The target is a carbohydrate binding module family 25 domain-containing protein from Cystobacterineae: MRNLIRSLPATLTLLLPGLATAETTWVITASVPVVGAGGGSVYHQFTLNTGVWPVAPGHAAGVAYTWDGWRTTNWGTLQWKYNQSNTYGSQDEVWAGNFNIPPWVSPIVIEYAIYVDDASGARTWNNNGGSNYVCAP

The starting design is a 94-residue minibinder: QESVAEIAKNSQRKQNKAIKKQMKAWAKALKKLEKILKKFDDSPATRRFLKLVRKALRFIAKHKNSNDGRDQRRFLVLMQKVQQKFQQLLQLLQ

The site has three parts. The binder's first helix begins against target Trp70, Trp75, Trp125 and the loop after it. Its third helix crosses target Trp26, Trp53, Tyr88 and Asp92. Both helices also meet the target's leucine-rich stretch from Leu8 to Leu19. All structures and binding effects here are model predictions, and experiments might show otherwise.

Each mutant edits the current lead, initially the starting design. In the third helix, binder Gly69 grazes target Thr24 and Asn126, and Arg70 grazes target Trp26. Evaluate glycine 69 to arginine with arginine 70 to methionine: better binder, worse binder, or equivalent?

Prediction: equivalent. Arg69 hydrogen-bonds to the target's Trp125 backbone and Met70 rests on Trp26. Binder residues 4 and 5 lose contacts, perhaps offsetting these gains.

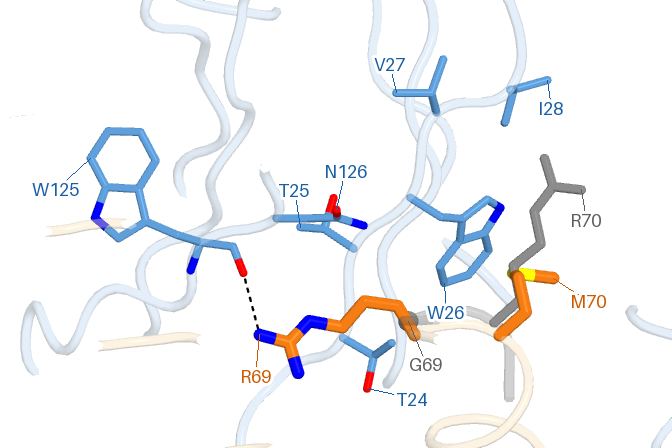
Glycine 69 to arginine and arginine 70 to methionine near target Trp26, Trp125 and Asn126, with old side chains gray, new ones orange and target residues blue. Throughout, dashed lines are the polar contacts of just the one model drawn; only those that persist from model to model count as bonds in the text.

Binder Gln12 hydrogen-bonds to the target's Asn127 backbone, while Val77 sits against target Trp53 and Tyr88. What would you expect glutamine 12 to arginine with valine 77 to leucine to do to binding?

Prediction: probably weaken it. No reliable bound structure emerges. Both replacements are larger, so crowding is possible at either position.

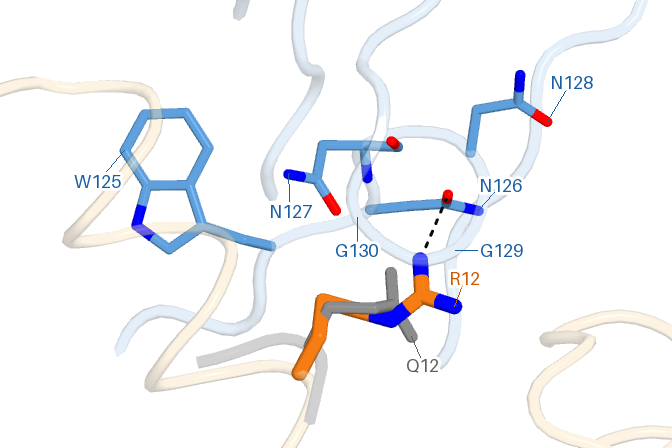
Glutamine 12 to arginine beside target Trp125 through Gly130.

In the first helix, binder Ala8 lies on target Trp125, and Leu33 brushes target Leu12 and Leu16. Is the mutant with alanine 8 to threonine and leucine 33 to phenylalanine predicted to bind more strongly than the current lead?

Prediction: no, more weakly. Its placement is uncertain. Branched threonine may fit poorly against the tryptophan, though either edit could be responsible.

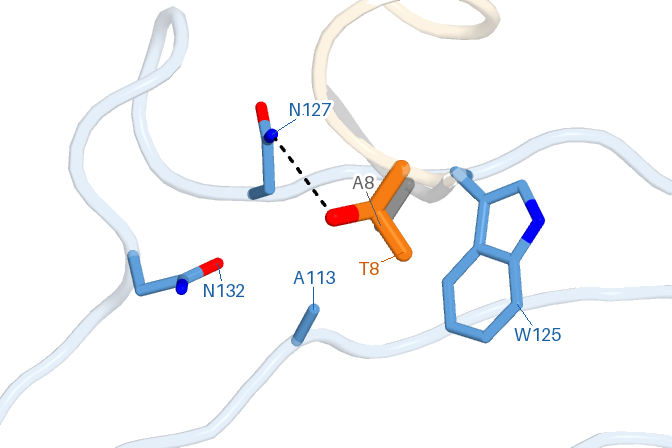
Alanine 8 to threonine near target Trp125 and Asn127.

Binder Trp26, in the first helix, covers target Leu16, Pro17 and Leu19. Binder Arg74 touches and hydrogen-bonds to target Tyr88. Is tryptophan 26 to phenylalanine with arginine 74 to glutamate a gain or a loss?

Prediction: seemingly a gain, and both edits enter the current lead. Phe26 keeps Pro17 and Leu19, Glu74 retains the hydrogen bond, and binder Leu78 joins in on Tyr88. Binder Gln12 also reaches target Asn126. A better overall fit may explain the result.

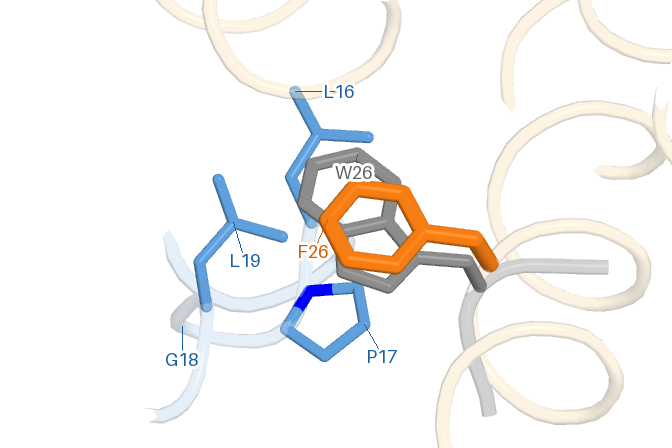
Tryptophan 26 to phenylalanine beside target Leu16, Pro17 and Leu19.

Binder Phe26 now touches target Pro17 and Leu19, and Gln80 touches target Trp53. How do you rate phenylalanine 26 to leucine with glutamine 80 to leucine: better, worse, or equivalent?

Prediction: a worse binder. Leu26 keeps only Pro17, although Leu80 reaches both Leu19 and Trp53. An aromatic ring at 26 may cover this nonpolar patch better.

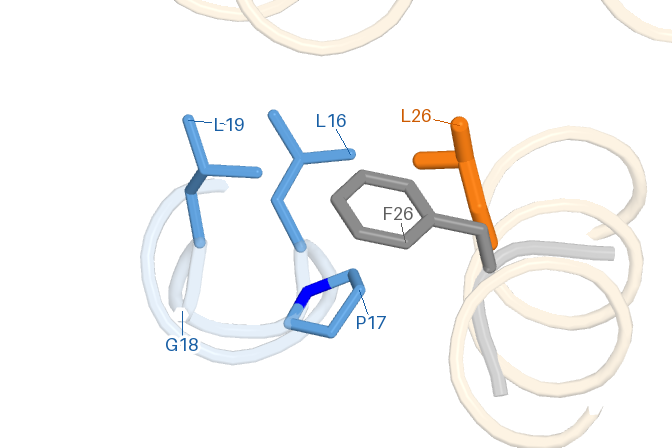
Phenylalanine 26 to leucine beside target Pro17 and Leu19.

Binder Gln15 skims the target around Glu23 and Thr124. Binder Arg73 lies across target Trp26 and Trp53 and forms a salt bridge with Asp92. What should glutamine 15 to arginine with arginine 73 to threonine do to binding?

Prediction: probably weaken it. Arg15 hydrogen-bonds to the target's Glu23 backbone and Thr73 to Thr24, but the salt bridge disappears, as do contacts with target Pro17. Threonine is likely too short to reach Asp92.

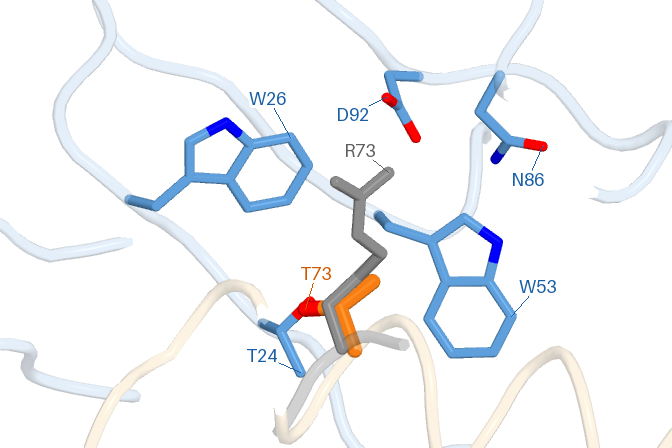
Arginine 73 to threonine among target Thr24, Trp26, Trp53 and Asp92.

Binder Gln12 still bonds to the target's Asn127 backbone, while Asp41, in a binder loop, has no lasting partner. Does glutamine 12 to methionine with aspartate 41 to glutamate give stronger predicted binding?

Prediction: no, weaker. Met12 touches target Trp125 and Asn126, and Glu41 stays unengaged. The likely cost is the hydrogen bond, which glutamine's amide supplies and methionine does not.

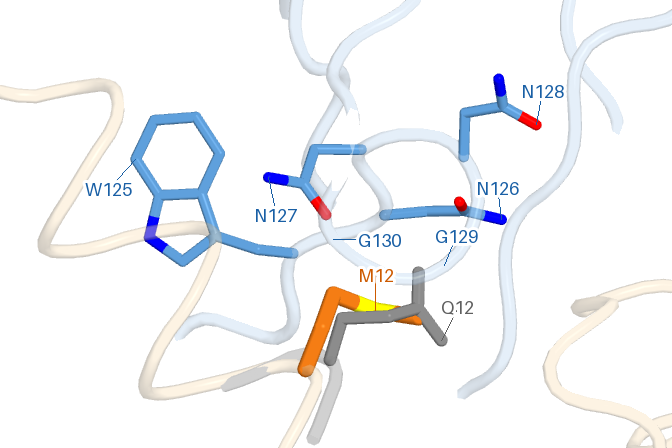
Glutamine 12 to methionine near target Trp125, Asn126 and Asn127.

Binder Lys9 only brushes target Asn127 and Gly130, and Phe26 rests on Pro17 and Leu19. In your view, is lysine 9 to arginine with phenylalanine 26 to tryptophan a gain or a loss?

Prediction: seemingly neither; a wash. Arg9 settles on Gly130 and binder Trp26 recovers target Leu16. Either ring appears acceptable, hinting that the earlier gain owed more to Glu74.

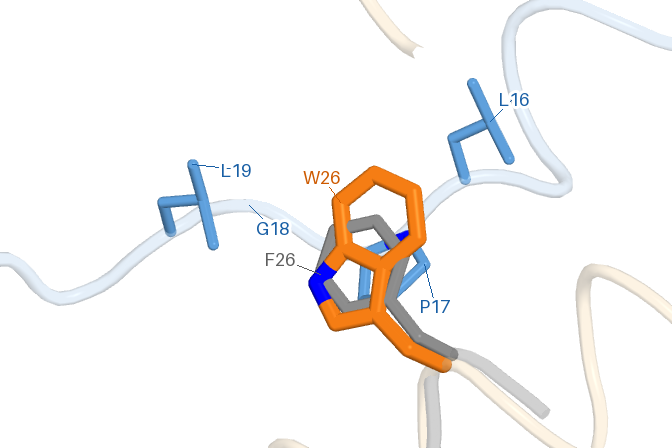
Phenylalanine 26 to tryptophan beside target Leu16, Pro17 and Leu19.

Binder Val4 nestles against target Thr73, Trp75 and Trp125, while Glu74 bonds to target Tyr88. Evaluate valine 4 to arginine with glutamate 74 to leucine: better, worse, or equivalent?

Prediction: a far worse binder, with no dependable bound arrangement. Putting a long, charged side chain in valine's niche could hurt, as could removing the hydrogen-bonding group at 74.

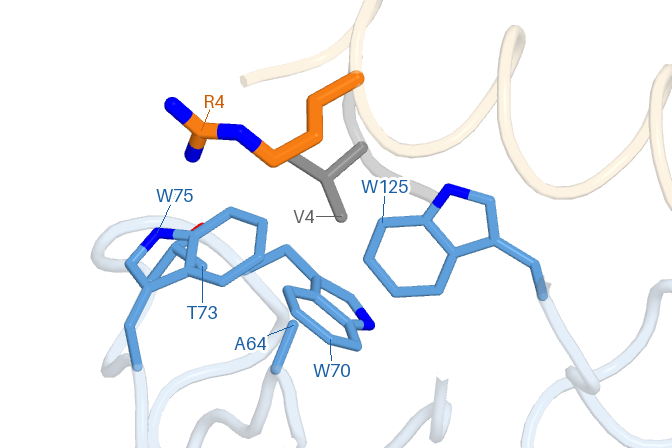
Valine 4 to arginine among target Trp70, Thr73, Trp75 and Trp125.

Binder Phe40 touches target Leu8, and Arg73 pairs with target Asp92 beside the tryptophans. What do you expect from phenylalanine 40 to tyrosine with arginine 73 to isoleucine?

Prediction: probably weaker binding. Tyr40 meets target Leu4 instead. Ile73 contacts Thr24, Trp26, Trp53 and Tyr88 but leaves Asp92, suggesting that nonpolar contact alone does not replace the salt bridge.

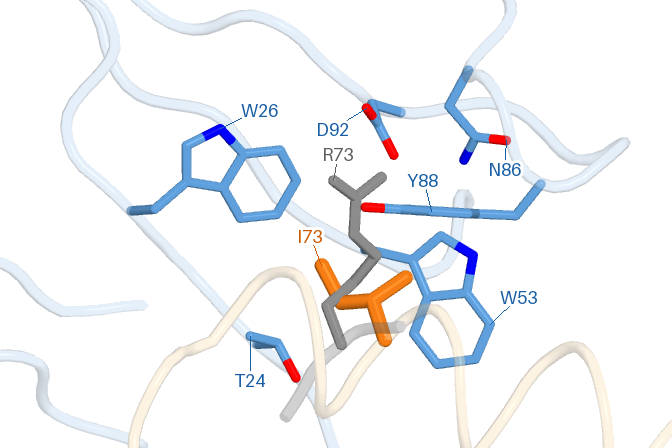
Arginine 73 to isoleucine among target Trp26, Trp53, Tyr88 and Asp92.

Binder Arg73 spans target Trp26, Trp53 and Asp92, and one helical turn away Val77 meets Trp53 and Tyr88. Is the mutant with arginine 73 to tyrosine and valine 77 to alanine predicted to be stronger?

Prediction: yes, far stronger, and it becomes the current lead. Tyr73 lies against both tryptophans and hydrogen-bonds to target Asn86 and Asp92, while Ala77 keeps valine's partners. Tyrosine plausibly satisfies aromatic and polar neighbours at once, and alanine may give it room, but their contributions are not separated.

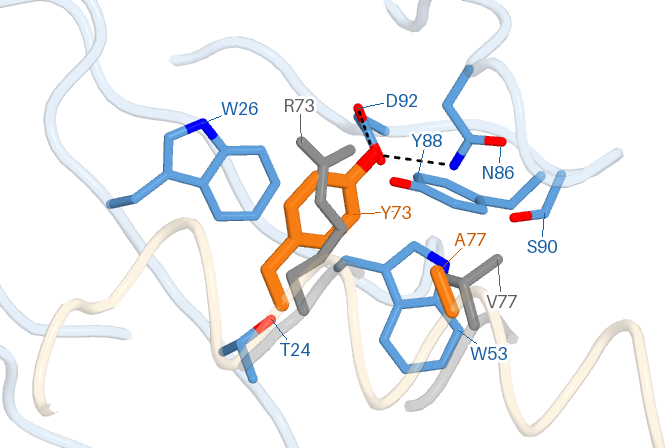
Arginine 73 to tyrosine and valine 77 to alanine among target Trp26, Trp53, Asn86, Tyr88 and Asp92.

Binder Ala8 touches target Trp125 and Asn127, and Tyr73 makes the contacts just described. Would you call alanine 8 to aspartate with tyrosine 73 to glutamine a gain or a loss?

Prediction: seemingly a large loss, and the complex cannot be modelled with confidence. Aspartate would press a charge against Trp125, and glutamine lacks tyrosine's ring, so both edits are suspect.

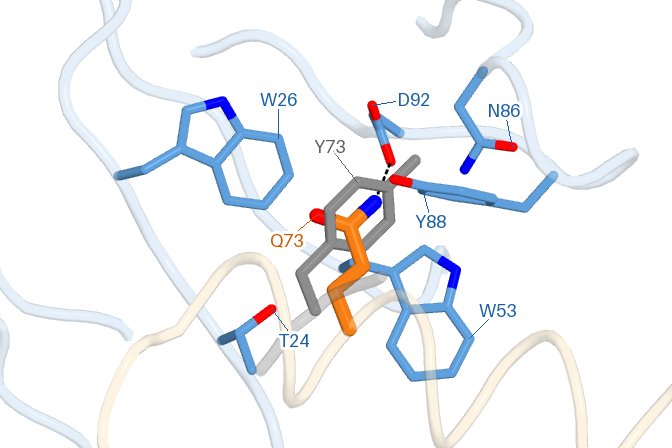
Tyrosine 73 to glutamine near target Trp26, Trp53, Asn86 and Asp92.

Binder Ala29, well inside the first helix, grazes target Leu15, while Tyr73 bonds to target Asn86 and Asp92. Evaluate alanine 29 to proline with tyrosine 73 to asparagine: better, worse, or equivalent?

Prediction: a far worse binder, again without a trustworthy placement. Proline may kink the helix, and asparagine probably offers too little reach and surface.

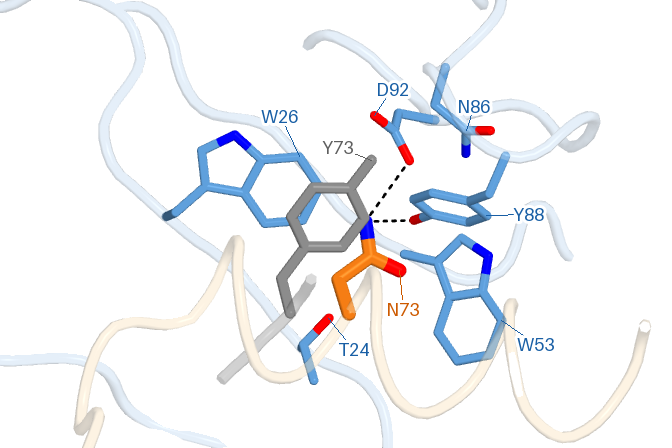
Tyrosine 73 to asparagine near target Trp26, Trp53, Asn86 and Asp92.

Binder Ala29 and Leu37 make only glancing contact with target Leu15 and Leu8, respectively. What might alanine 29 to methionine with leucine 37 to phenylalanine do to binding?

Prediction: probably weaken it. Met29 rests on Leu15, but Phe37 finds no steady partner. Binder Leu33 loses target Leu12 and Met79 loses target Leu19, so the extra bulk may displace this stretch.

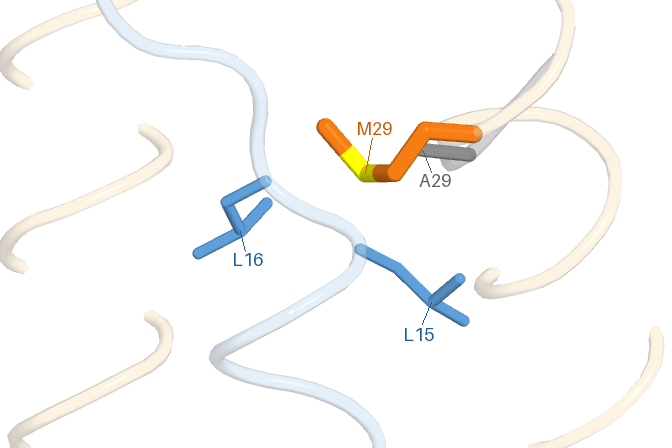
Alanine 29 to methionine beside target Leu15 and Leu16.

Binder Gln15 skims target Thr24, Thr124 and Trp125, and Leu33 touches target Leu12. Is glutamine 15 to phenylalanine with leucine 33 to phenylalanine predicted to outdo the current lead?

Prediction: no, it is equivalent. Phe15 meets Thr24 and Phe33 adds target Leu16, without evident benefit. This tolerance of Phe33 points toward Thr8 as the earlier problem, although the lead has since changed.

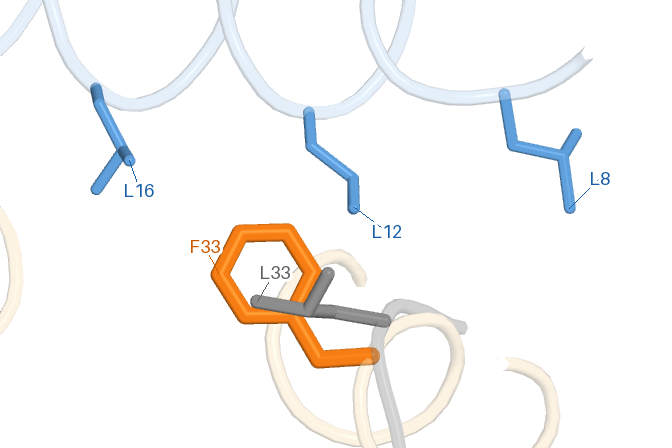
Leucine 33 to phenylalanine near target Leu8, Leu12 and Leu16.

Binder Ala5, near the start of the first helix, touches target Trp70, and Lys81, in the third, touches target Tyr88. Is alanine 5 to proline with lysine 81 to leucine a gain or a loss?

Prediction: seemingly a gain, and both edits are kept. Pro5 and Leu81 retain those partners, and binder Ser11 gains a hydrogen bond to the target's Trp125 backbone. Proline is easier to accommodate where a helix begins, and both nonpolar replacements may suit their aromatic neighbours.

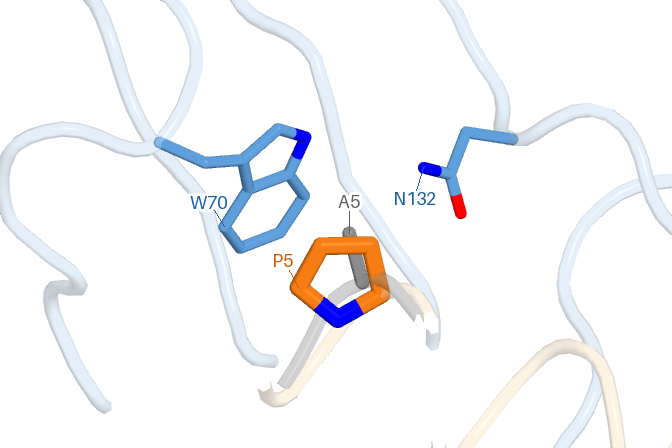
Alanine 5 to proline near target Trp70 and Asn132.

That mutant is the best overall, predicted to bind far better than the start, with a confidently modelled interface. It carries Pro5, Phe26, Tyr73, Glu74, Ala77 and Leu81: QESVPEIAKNSQRKQNKAIKKQMKAFAKALKKLEKILKKFDDSPATRRFLKLVRKALRFIAKHKNSNDGRDQYEFLALMQLVQQKFQQLLQLLQ

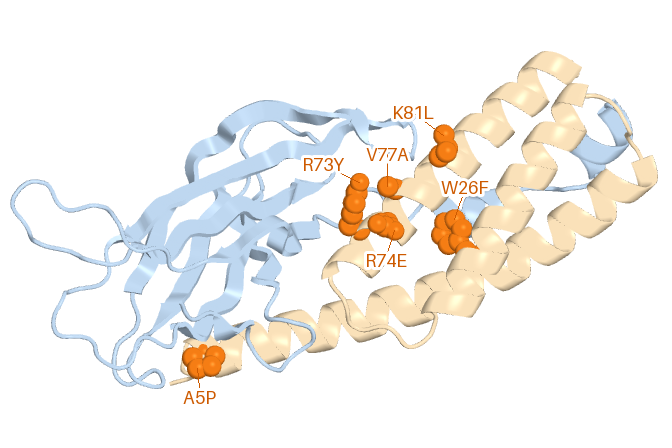
The final complex, with the target pale blue, the binder pale orange and side chains that differ from the start as orange spheres.

What does this target want from a binder? Every edit is tested with a partner, so single-position preferences remain inferences. On the third helix, the predictions favor tyrosine at 73, its ring against target Trp26 and Trp53 and its hydroxyl reaching Asn86 and Asp92. Around target Tyr88 they favor hydrogen-bonding glutamate at 74, small alanine at 77 and nonpolar leucine at 81.

On the first helix, they favor compact nonpolar residues at 4, 5 and 8 against the target's tryptophans, with serine at 11 and glutamine at 12 bonding to its backbone. An aromatic ring at 26 and leucine or phenylalanine at 33 suit the leucine-rich stretch.

They argue against charge at 4 or 8, replacing Gln12, shorter side chains without a ring at 73, proline in mid-helix, and added bulk at 29 and 37 together.